# Editing a minibinder against a bacterial GNAT-family protein

The target was a predicted N-acyltransferase of the GNAT family, from bacteria.

Target sequence: MRPRAEPAGPADRAALTAVRTRVFVEEQGVAAEHEQDATDAVAVHAVSRDAEGRVVATGRLFERNGRGVIGRMAVDAAARGTGHGAAVLAELHRQARRLGLAEVELHAQVTARGFYERAGYATVGEEFEEAGIRHVPMRRSLDDGDGDGDGDGDDDDDDGGTASPAAPV

Starting minibinder sequence: MDIYRGDNFTVYADPLKDDDGNEYYLVIIQFKDGTYYYYKDYPDNNSGKMKKLTDDEIKEAKEKGYIQ

Co-folded model of the target and the binder:
Amino acid sequence: MRPRAEPAGPADRAALTAVRTRVFVEEQGVAAEHEQDATDAVAVHAVSRDAEGRVVATGRLFERNGRGVIGRMAVDAAARGTGHGAAVLAELHRQARRLGLAEVELHAQVTARGFYERAGYATVGEEFEEAGIRHVPMRRSLDDGDGDGDGDGDDDDDDGGTASPAAPV
Amino acid sequence: MDIYRGDNFTVYADPLKDDDGNEYYLVIIQFKDGTYYYYKDYPDNNSGKMKKLTDDEIKEAKEKGYIQ
Repeated sequence: MRPRAEPAGPADRAALTAVRTRVFVEEQGVAAEHEQDATDAVAVHAVSRDAEGRVVATGRLFERNGRGVIGRMAVDAAARGTGHGAAVLAELHRQARRLGLAEVELHAQVTARGFYERAGYATVGEEFEEAGIRHVPMRRSLDDGDGDGDGDGDDDDDDGGTASPAAPV
Repeated sequence: MDIYRGDNFTVYADPLKDDDGNEYYLVIIQFKDGTYYYYKDYPDNNSGKMKKLTDDEIKEAKEKGYIQ
């Protein structure tokens, strides 16, 4: 059974904070005070749950310059490779379409590039380093006539554990 | 109070009301090294930036039962 993600409800913010802290702070070494930023206040958030109903994956979406910006994609290590990242991404695409956005972008960690390529994203610039981690800018059109979200990529070898959007300039 | 854990931290969440009567969750992250961070999570997606708790604020949070 493939997971389905949903918009984060009010009670989900602490749970998704815990997922992001396990992934970004504990695994990747991001400074705790930078994990939550001002963009979290304006973003919409999605969560995916395990069979016991616990939040194990999350991501966020906000608008900048007429495009959707996806970031903070995180999947708990034990839940990786089971479709949660794809489910969160599909939900964020649905939210982006609901907002009338025709295009989404993100800065993928290079280790997750294959996951985003399978989700229809294309590289749109050179790799760069941020906080000791290599990233690549990627984009996808949402204006394909068929909807986003097959989310059917069954060979997720890495759910994209993290994606870090550019900070607003 | 909801509690979520990692290897080196605990997250606490408590539903509260502010002085104007608006509902929010107070979310506190306690790290094993003795640092604490918090933010207020409002349903209108009007959450604040994460801030570090001072020693006095940690004491108050313990007294009010927001953390253990």

All structures and changes in binding described here were computed, and none was measured.

## Tyr4Phe, Asn46Ile and Met50Tyr

When Tyr4Phe, Asn46Ile and Met50Tyr were introduced together, predicted binding was severely impaired, and the starting design remained the running best. Tyr4, on the binder's first strand, had rested against the target's helical Ala14, Ala15 and Ala18. Among the binder's loop residues, Asn46 had grazed target Ala41, and Met50 had lain against target Gln36. The variant could not be placed reliably on the target, and no one edit could be blamed.

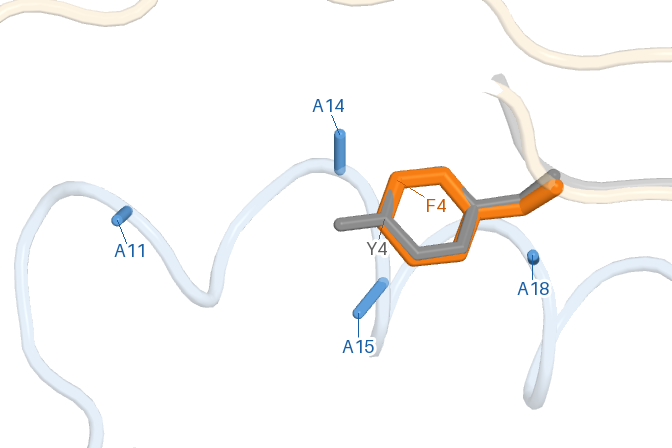
Tyr4Phe is shown with the old side chain in gray, the new one in orange, and target Ala11, Ala14, Ala15 and Ala18 in blue. The close-ups each come from a single predicted structure, whose polar contacts are dashed; the description keeps to bonds found in a majority of the models.

## Phe9Tyr, Ala13Met and Ile29Val

After Phe9Tyr, Ala13Met and Ile29Val, binding was predicted to fall sharply. On the binder's second strand, Phe9 had contacted target Ala18, Thr21, Arg22 and Glu26, while Ala13 just reached target Ala14. Ile29, on its third strand, had covered target Thr17. Together the edits added a hydroxyl, lengthened a small side chain and shortened a larger one, leaving no dependable binding arrangement. All were discarded.

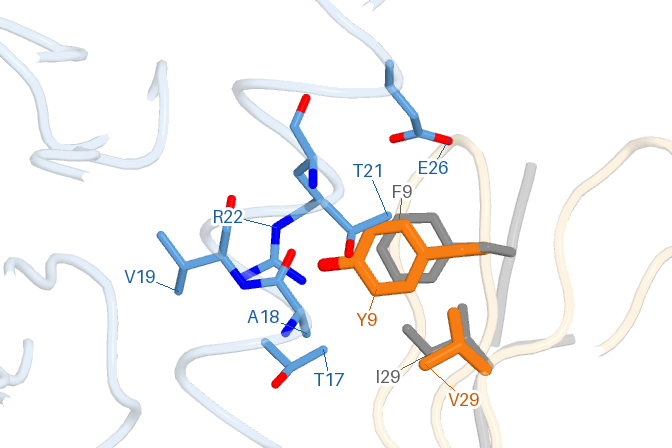
Phe9Tyr and Ile29Val are overlaid on the earlier design's pose, near target Thr17, Ala18, Thr21, Arg22 and Glu26.

## Tyr4Val

With Tyr4Val alone, predicted affinity was reduced, and the edit was dropped. The binder's tyrosine had spanned target Ala14, Ala15 and Ala18, whereas the valine variant had no clear placement. Alanines leave a shallow, nonpolar surface on a helix, which a broad ring probably covered better than a short, branched side chain could.

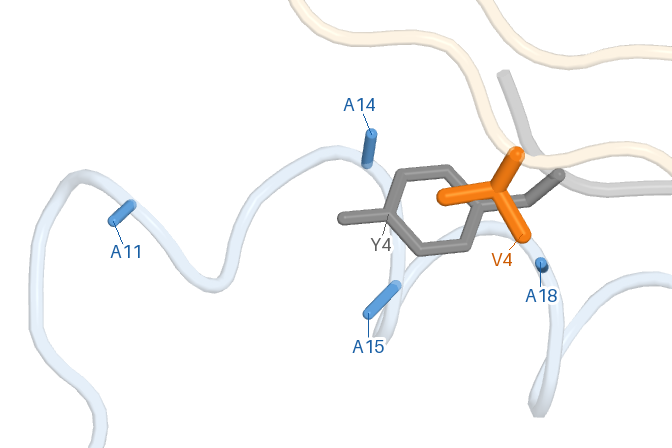
Tyr4Val is shown beside target Ala11, Ala14, Ala15 and Ala18.

## Ile29Lys

In the Ile29Lys variant, modelled recognition of the target was far poorer than in the running best. The binder's isoleucine had packed against target Thr17, and no convincing complex emerged with lysine. Burying a charge costs favorable interactions with water, which may explain the loss. Ile29 stayed.

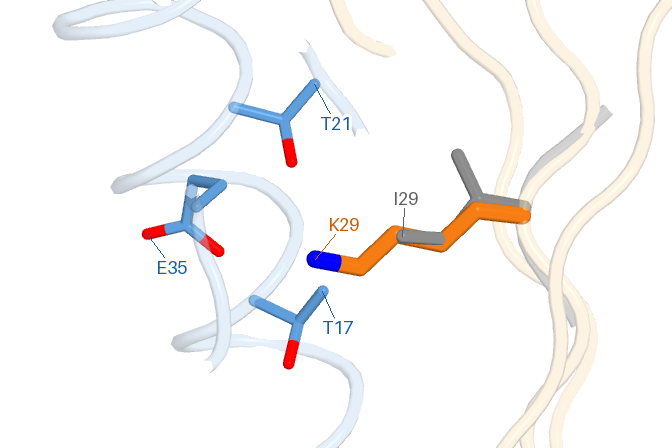
Ile29Lys is overlaid on the earlier design's pose, with target Thr17, Thr21 and Glu35.

## Asn45Lys, Ser47Pro and Gly48Thr

The predicted outcome for Asn45Lys, Ser47Pro and Gly48Thr was a loss relative to the running best. These binder loop residues had made only glancing contacts: Asn45 with target Ala41, Val42 and Ala43, Ser47 with target Arg13, Gln36 and Ala41, and Gly48 with target Gln36. The variant's position was uncertain, and it was set aside. Adding proline while removing glycine may have restricted the loop too much.

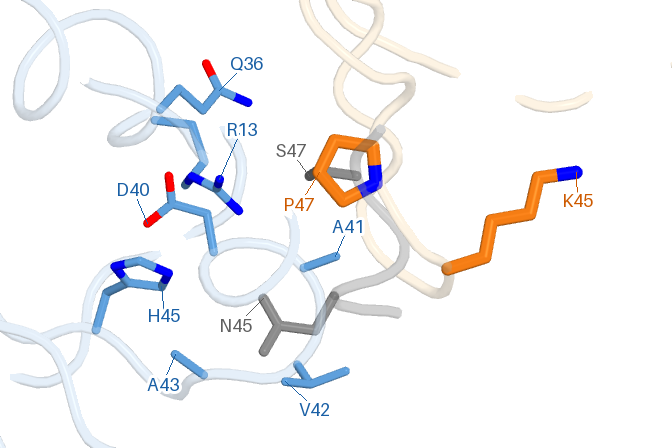
Ser47Pro and Asn45Lys appear with target residues including Arg13, Gln36, Ala41, Val42 and Ala43.

## Val27Ile, Tyr39Phe and Gly48Thr

With Val27Ile, Tyr39Phe and Gly48Thr, the interface was predicted to be far better, and this variant became the running best. On the binder's third strand, Val27 had contacted target Ala14; the larger isoleucine reached target Arg13 as well. On its fourth strand, Tyr39 had hydrogen-bonded to target Thr17 and the backbone of target Arg13. Phenylalanine gave up both bonds, kept the contact with target Gln36 and packed against Arg13. Binder Thr48 made no lasting contact, where glycine had brushed Gln36.

Arginine has a hydrocarbon stem beneath its charged tip, so nonpolar packing around it may have outweighed the lost hydrogen bonds. The gain, however, could be credited only to the three edits together.

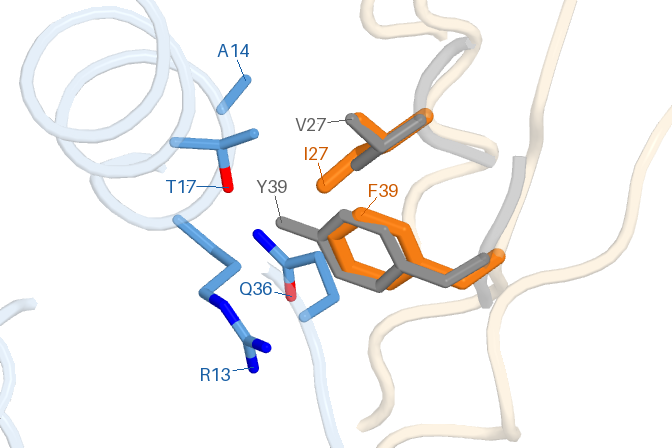
Tyr39Phe and Val27Ile are shown with target Arg13, Ala14, Thr17 and Gln36.

## Tyr4Asp, Gly6Ser and Asn46Lys

Introducing Tyr4Asp, Gly6Ser and Asn46Lys greatly impaired predicted binding, and none was kept. Binder Tyr4 had covered the target's three alanines. In the binder's loops, Gly6 had lightly touched target Arg22 and Glu26, and Asn46 had grazed target Ala41. No reliable complex resulted. A charge facing the alanines was a plausible cause, although this variant alone could not establish that.

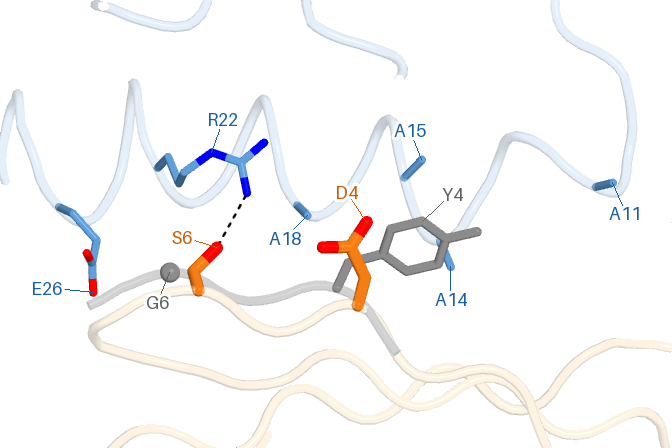
Tyr4Asp and Gly6Ser appear with target Ala11, Ala14, Ala15, Ala18, Arg22 and Glu26.

## Asp2Ile

After Asp2Ile, computed binding was much reduced, so Asp2 was retained. Neither side chain at this first-strand position held a contact with the target, but its neighbors' contacts shifted. Binder Tyr4 left target Ala14 and Ala15 and met Arg22, while binder Arg5 lost its backbone hydrogen bond to that arginine. New packing of binder Ile3 on target Ala14, and of binder Asn8 on target Glu26, did not compensate. The edit appeared to act indirectly, by changing how the strand sat.

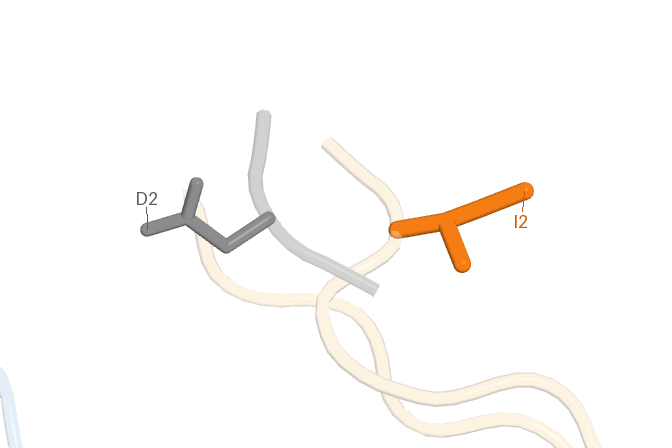
Asp2Ile is shown with no target residue close enough to be drawn.

## Ser47Pro

Predicted affinity after Ser47Pro was essentially unchanged. In the running best, this loop serine hydrogen-bonded to target Arg13. Proline instead lay against target Arg13, Asp40 and Ala41, and binder Thr48 and Met50 gained backbone hydrogen bonds to target Gln36. The exchanges apparently balanced, and the edit was not adopted.

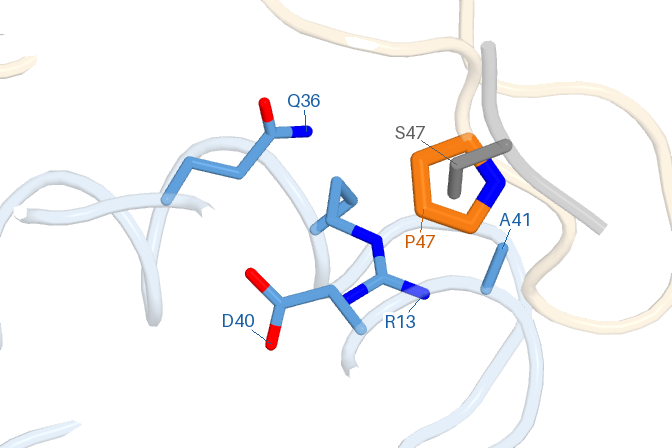
Ser47Pro is shown with target Arg13, Gln36, Asp40 and Ala41.

## Tyr4Asp

In the Tyr4Asp variant, predicted recognition was far poorer than in the running best. Without the binder's ring over target Ala14, Ala15 and Ala18, no binding position could be assigned with confidence. Aspartate offers little nonpolar surface, and alanine side chains offer its charge no partner. This edit, which was rejected, could by itself have accounted for the earlier loss with Gly6Ser and Asn46Lys.

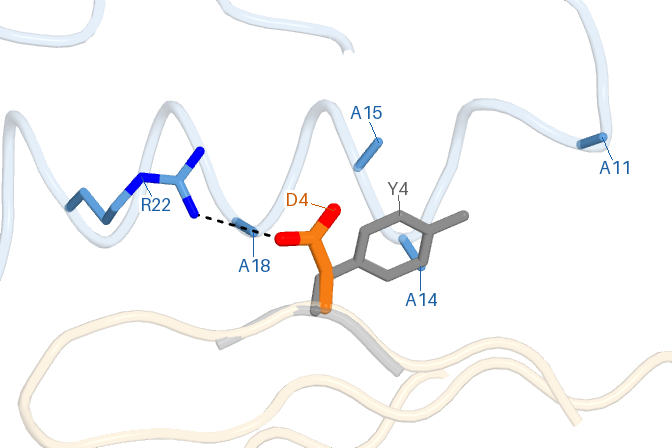
Tyr4Asp appears beside target Ala11, Ala14, Ala15, Ala18 and Arg22.

## Asn46Lys

Compared with the running best, Asn46Lys brought no appreciable gain or loss in predicted binding. The binder's lysine, like its asparagine, only skimmed target Ala41. This loop position was probably exposed enough for the charge to stay in water. The edit was not carried forward.

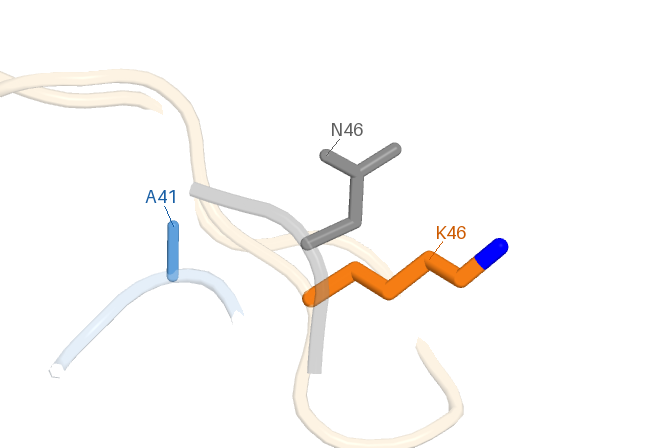
Asn46Lys is shown near target Ala41.

## Val11Thr

The modelled interface for Val11Thr was far worse than that of the running best. On the binder's second strand, valine had packed against target Ala14 and Ala18, whereas threonine scarcely reached Ala14. Binder Ile29 also lost its contact with target Thr17. Binder Phe39 now met Thr17, and binder Tyr37 and Ser47 gained hydrogen bonds to target Glu33 and Gln36, respectively, without offsetting the loss. Threonine resembles valine in shape, so the likely problem was a hydroxyl in a nonpolar site. Val11 stayed.

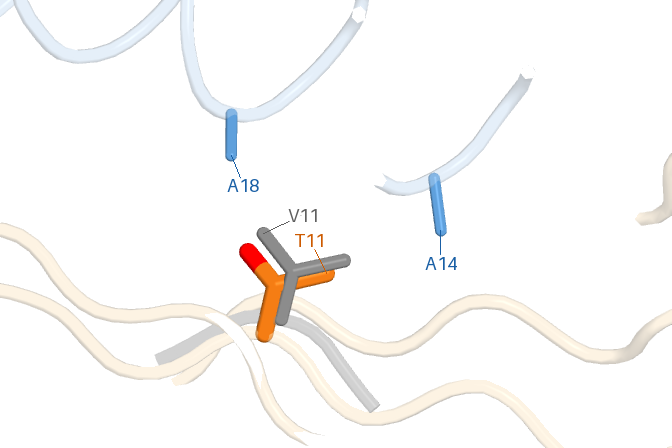
Val11Thr is shown with target Ala14 and Ala18.

## Asp7Lys

When Asp7Lys was introduced, predicted binding improved, and the variant became the running best. This binder loop residue made a backbone hydrogen bond to target Glu26 both before and after the edit. Aspartate, however, had also held a negative charge close to that glutamate. Relief of this repulsion was the likely benefit, since no new salt bridge appeared.

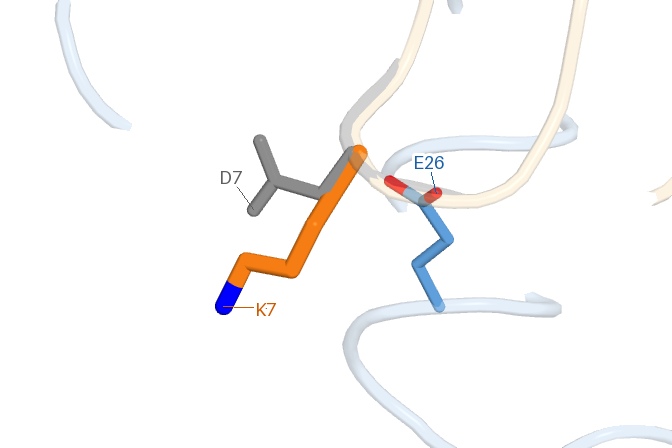
Asp7Lys is shown beside target Glu26.

## Asn45Pro

After Asn45Pro, binding was predicted to be much weaker, and the edit was discarded. In the running best, binder Asn45 rested against target Val44; the proline variant had no well-defined placement. Proline restricts backbone rotation and lacks an amide hydrogen, so it may have disrupted the loop shape that supported this contact.

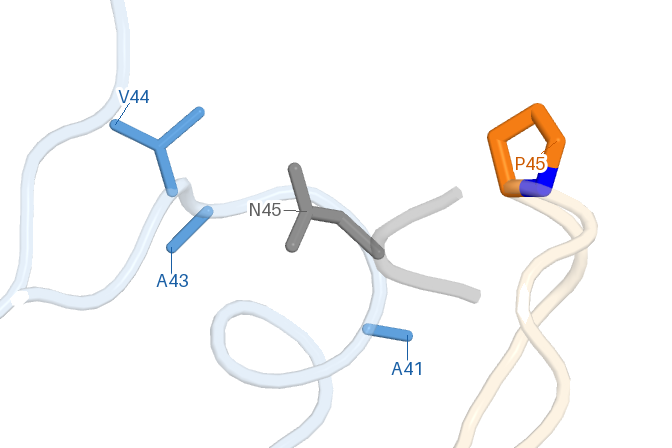
Asn45Pro is overlaid on the earlier design's pose, with target Ala41, Ala43 and Val44.

## Tyr4Val in the Lys7 background

Predicted affinity fell steeply when Tyr4Val was made in the current running best. Binder Tyr4 had still spanned target Ala14, Ala15 and Ala18, and valine again left the complex uncertain. The edits accepted elsewhere had apparently not relieved the need to cover this patch, and tyrosine was retained.

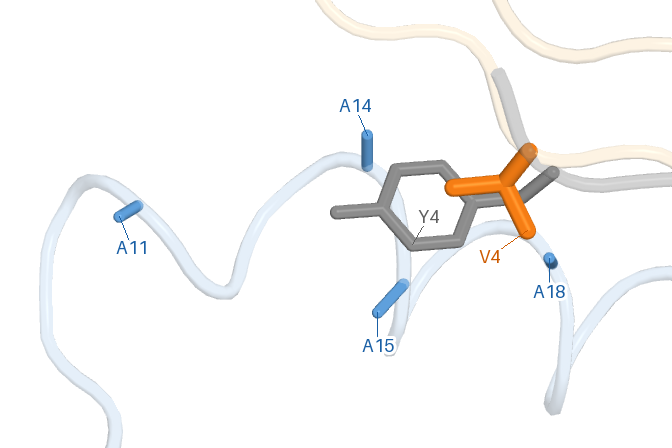
Tyr4Val appears with target Ala11, Ala14, Ala15 and Ala18.

## Tyr4Ile, Phe31His and Asn45Leu

In the variant combining Tyr4Ile, Phe31His and Asn45Leu, computed recognition was much poorer than in the running best. Binder Tyr4 had covered the alanine patch, third-strand Phe31 had contacted target Thr21 and Ala32, and binder Asn45 had met target Val44. No trustworthy arrangement remained, and the edits were dropped. Losing one ring and making another more polar could both have contributed, but the three effects could not be separated.

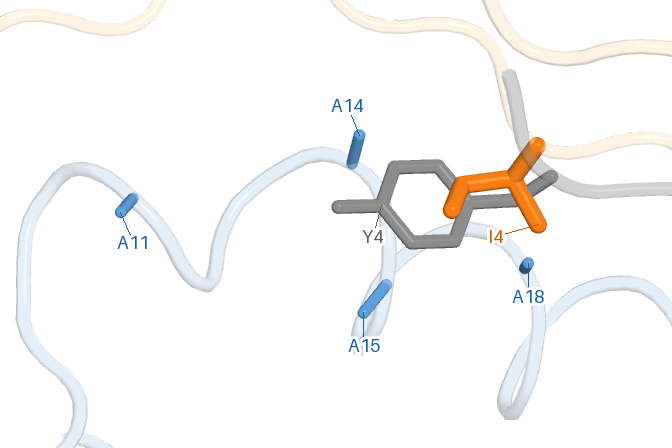
Tyr4Ile is shown with target Ala11, Ala14, Ala15 and Ala18.

## Phe9Leu

Against the running best, the predicted outcome for Phe9Leu was a large loss. The binder's ring had bridged target Ala18, Thr21, Arg22 and Glu26, and the leucine variant could not be positioned reliably. Leucine is also hydrophobic, which suggested that the ring's reach and flat face mattered here. Phe9 was kept.

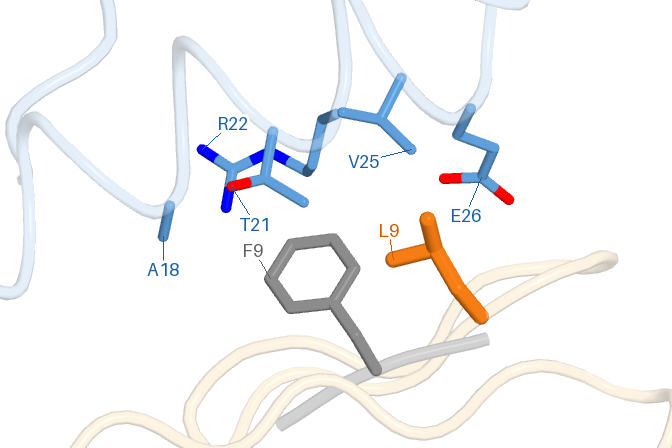
Phe9Leu appears with target Ala18, Thr21, Arg22, Val25 and Glu26.

## Ala13Ser

With Ala13Ser, the interface was predicted to be better than that of the running best, and the edit was adopted. Serine added a small hydroxyl to the binder's second strand but, like alanine, only brushed target Ala14. The contacts did not explain the gain.

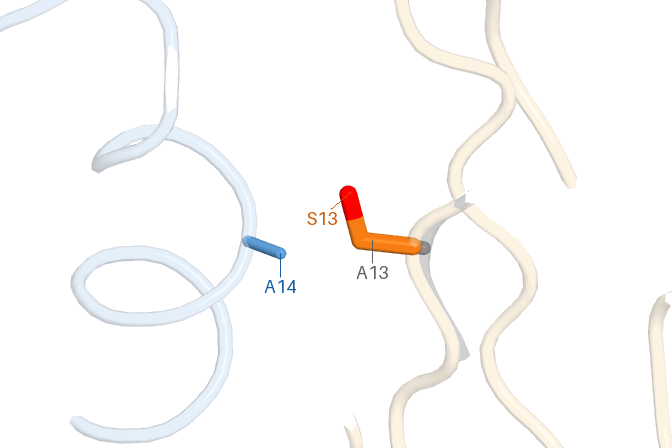
Ala13Ser is shown beside target Ala14.

## The final design and the target's preferences

The best design overall carried Asp7Lys, Ala13Ser, Val27Ile, Tyr39Phe and Gly48Thr. It was predicted to bind far better than the starting design, with a confidently modelled interface.

Final sequence: MDIYRGKNFTVYSDPLKDDDGNEYYLIIIQFKDGTYYYFKDYPDNNSTKMKKLTDDEIKEAKEKGYIQ

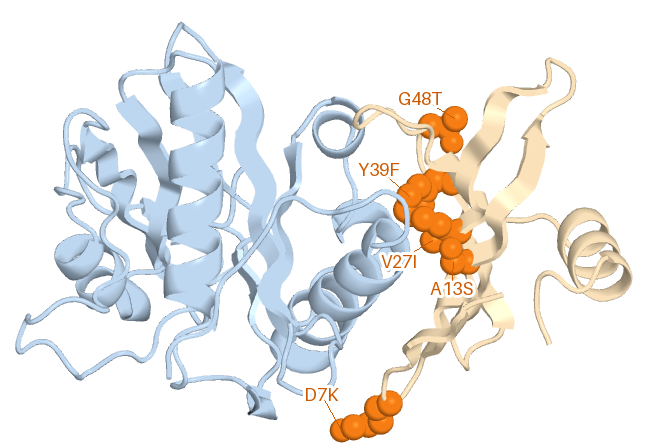
The whole final complex is shown with the target in pale blue, the binder in pale orange and the side chains that differ from the start as orange spheres.

The predictions favored a largely nonpolar sheet laid across the target's helical surface from Arg13 to Glu26. At binder positions 4 and 9 they favored broad aromatic side chains, with Tyr4 over the alanine patch and Phe9 reaching from target Ala18 to Glu26. Aliphatic side chains suited binder positions 11 and 29, and Phe31 extended the packing to target Thr21 and Ala32. Binder Ile27 and Phe39, favored as a set with Thr48, packed against target Arg13, which also made a salt bridge with binder Asp41 and a hydrogen bond with binder Ser47.

Backbone hydrogen bonds tied binder positions 5, 7 and 8 to target Arg22 and Glu26. Lysine was preferred to aspartate at binder position 7, and serine to alanine at 13, the latter for no evident reason.

The predictions argued against smaller side chains at binder positions 4 and 9, polarity at 11, charge at 4 or 29, and an acidic residue beside target Glu26. Proline was tolerated at binder position 47 but not at 45. They also favored keeping binder Asp2 over isoleucine, a sign that a residue with no steady target contact could still shape the interface.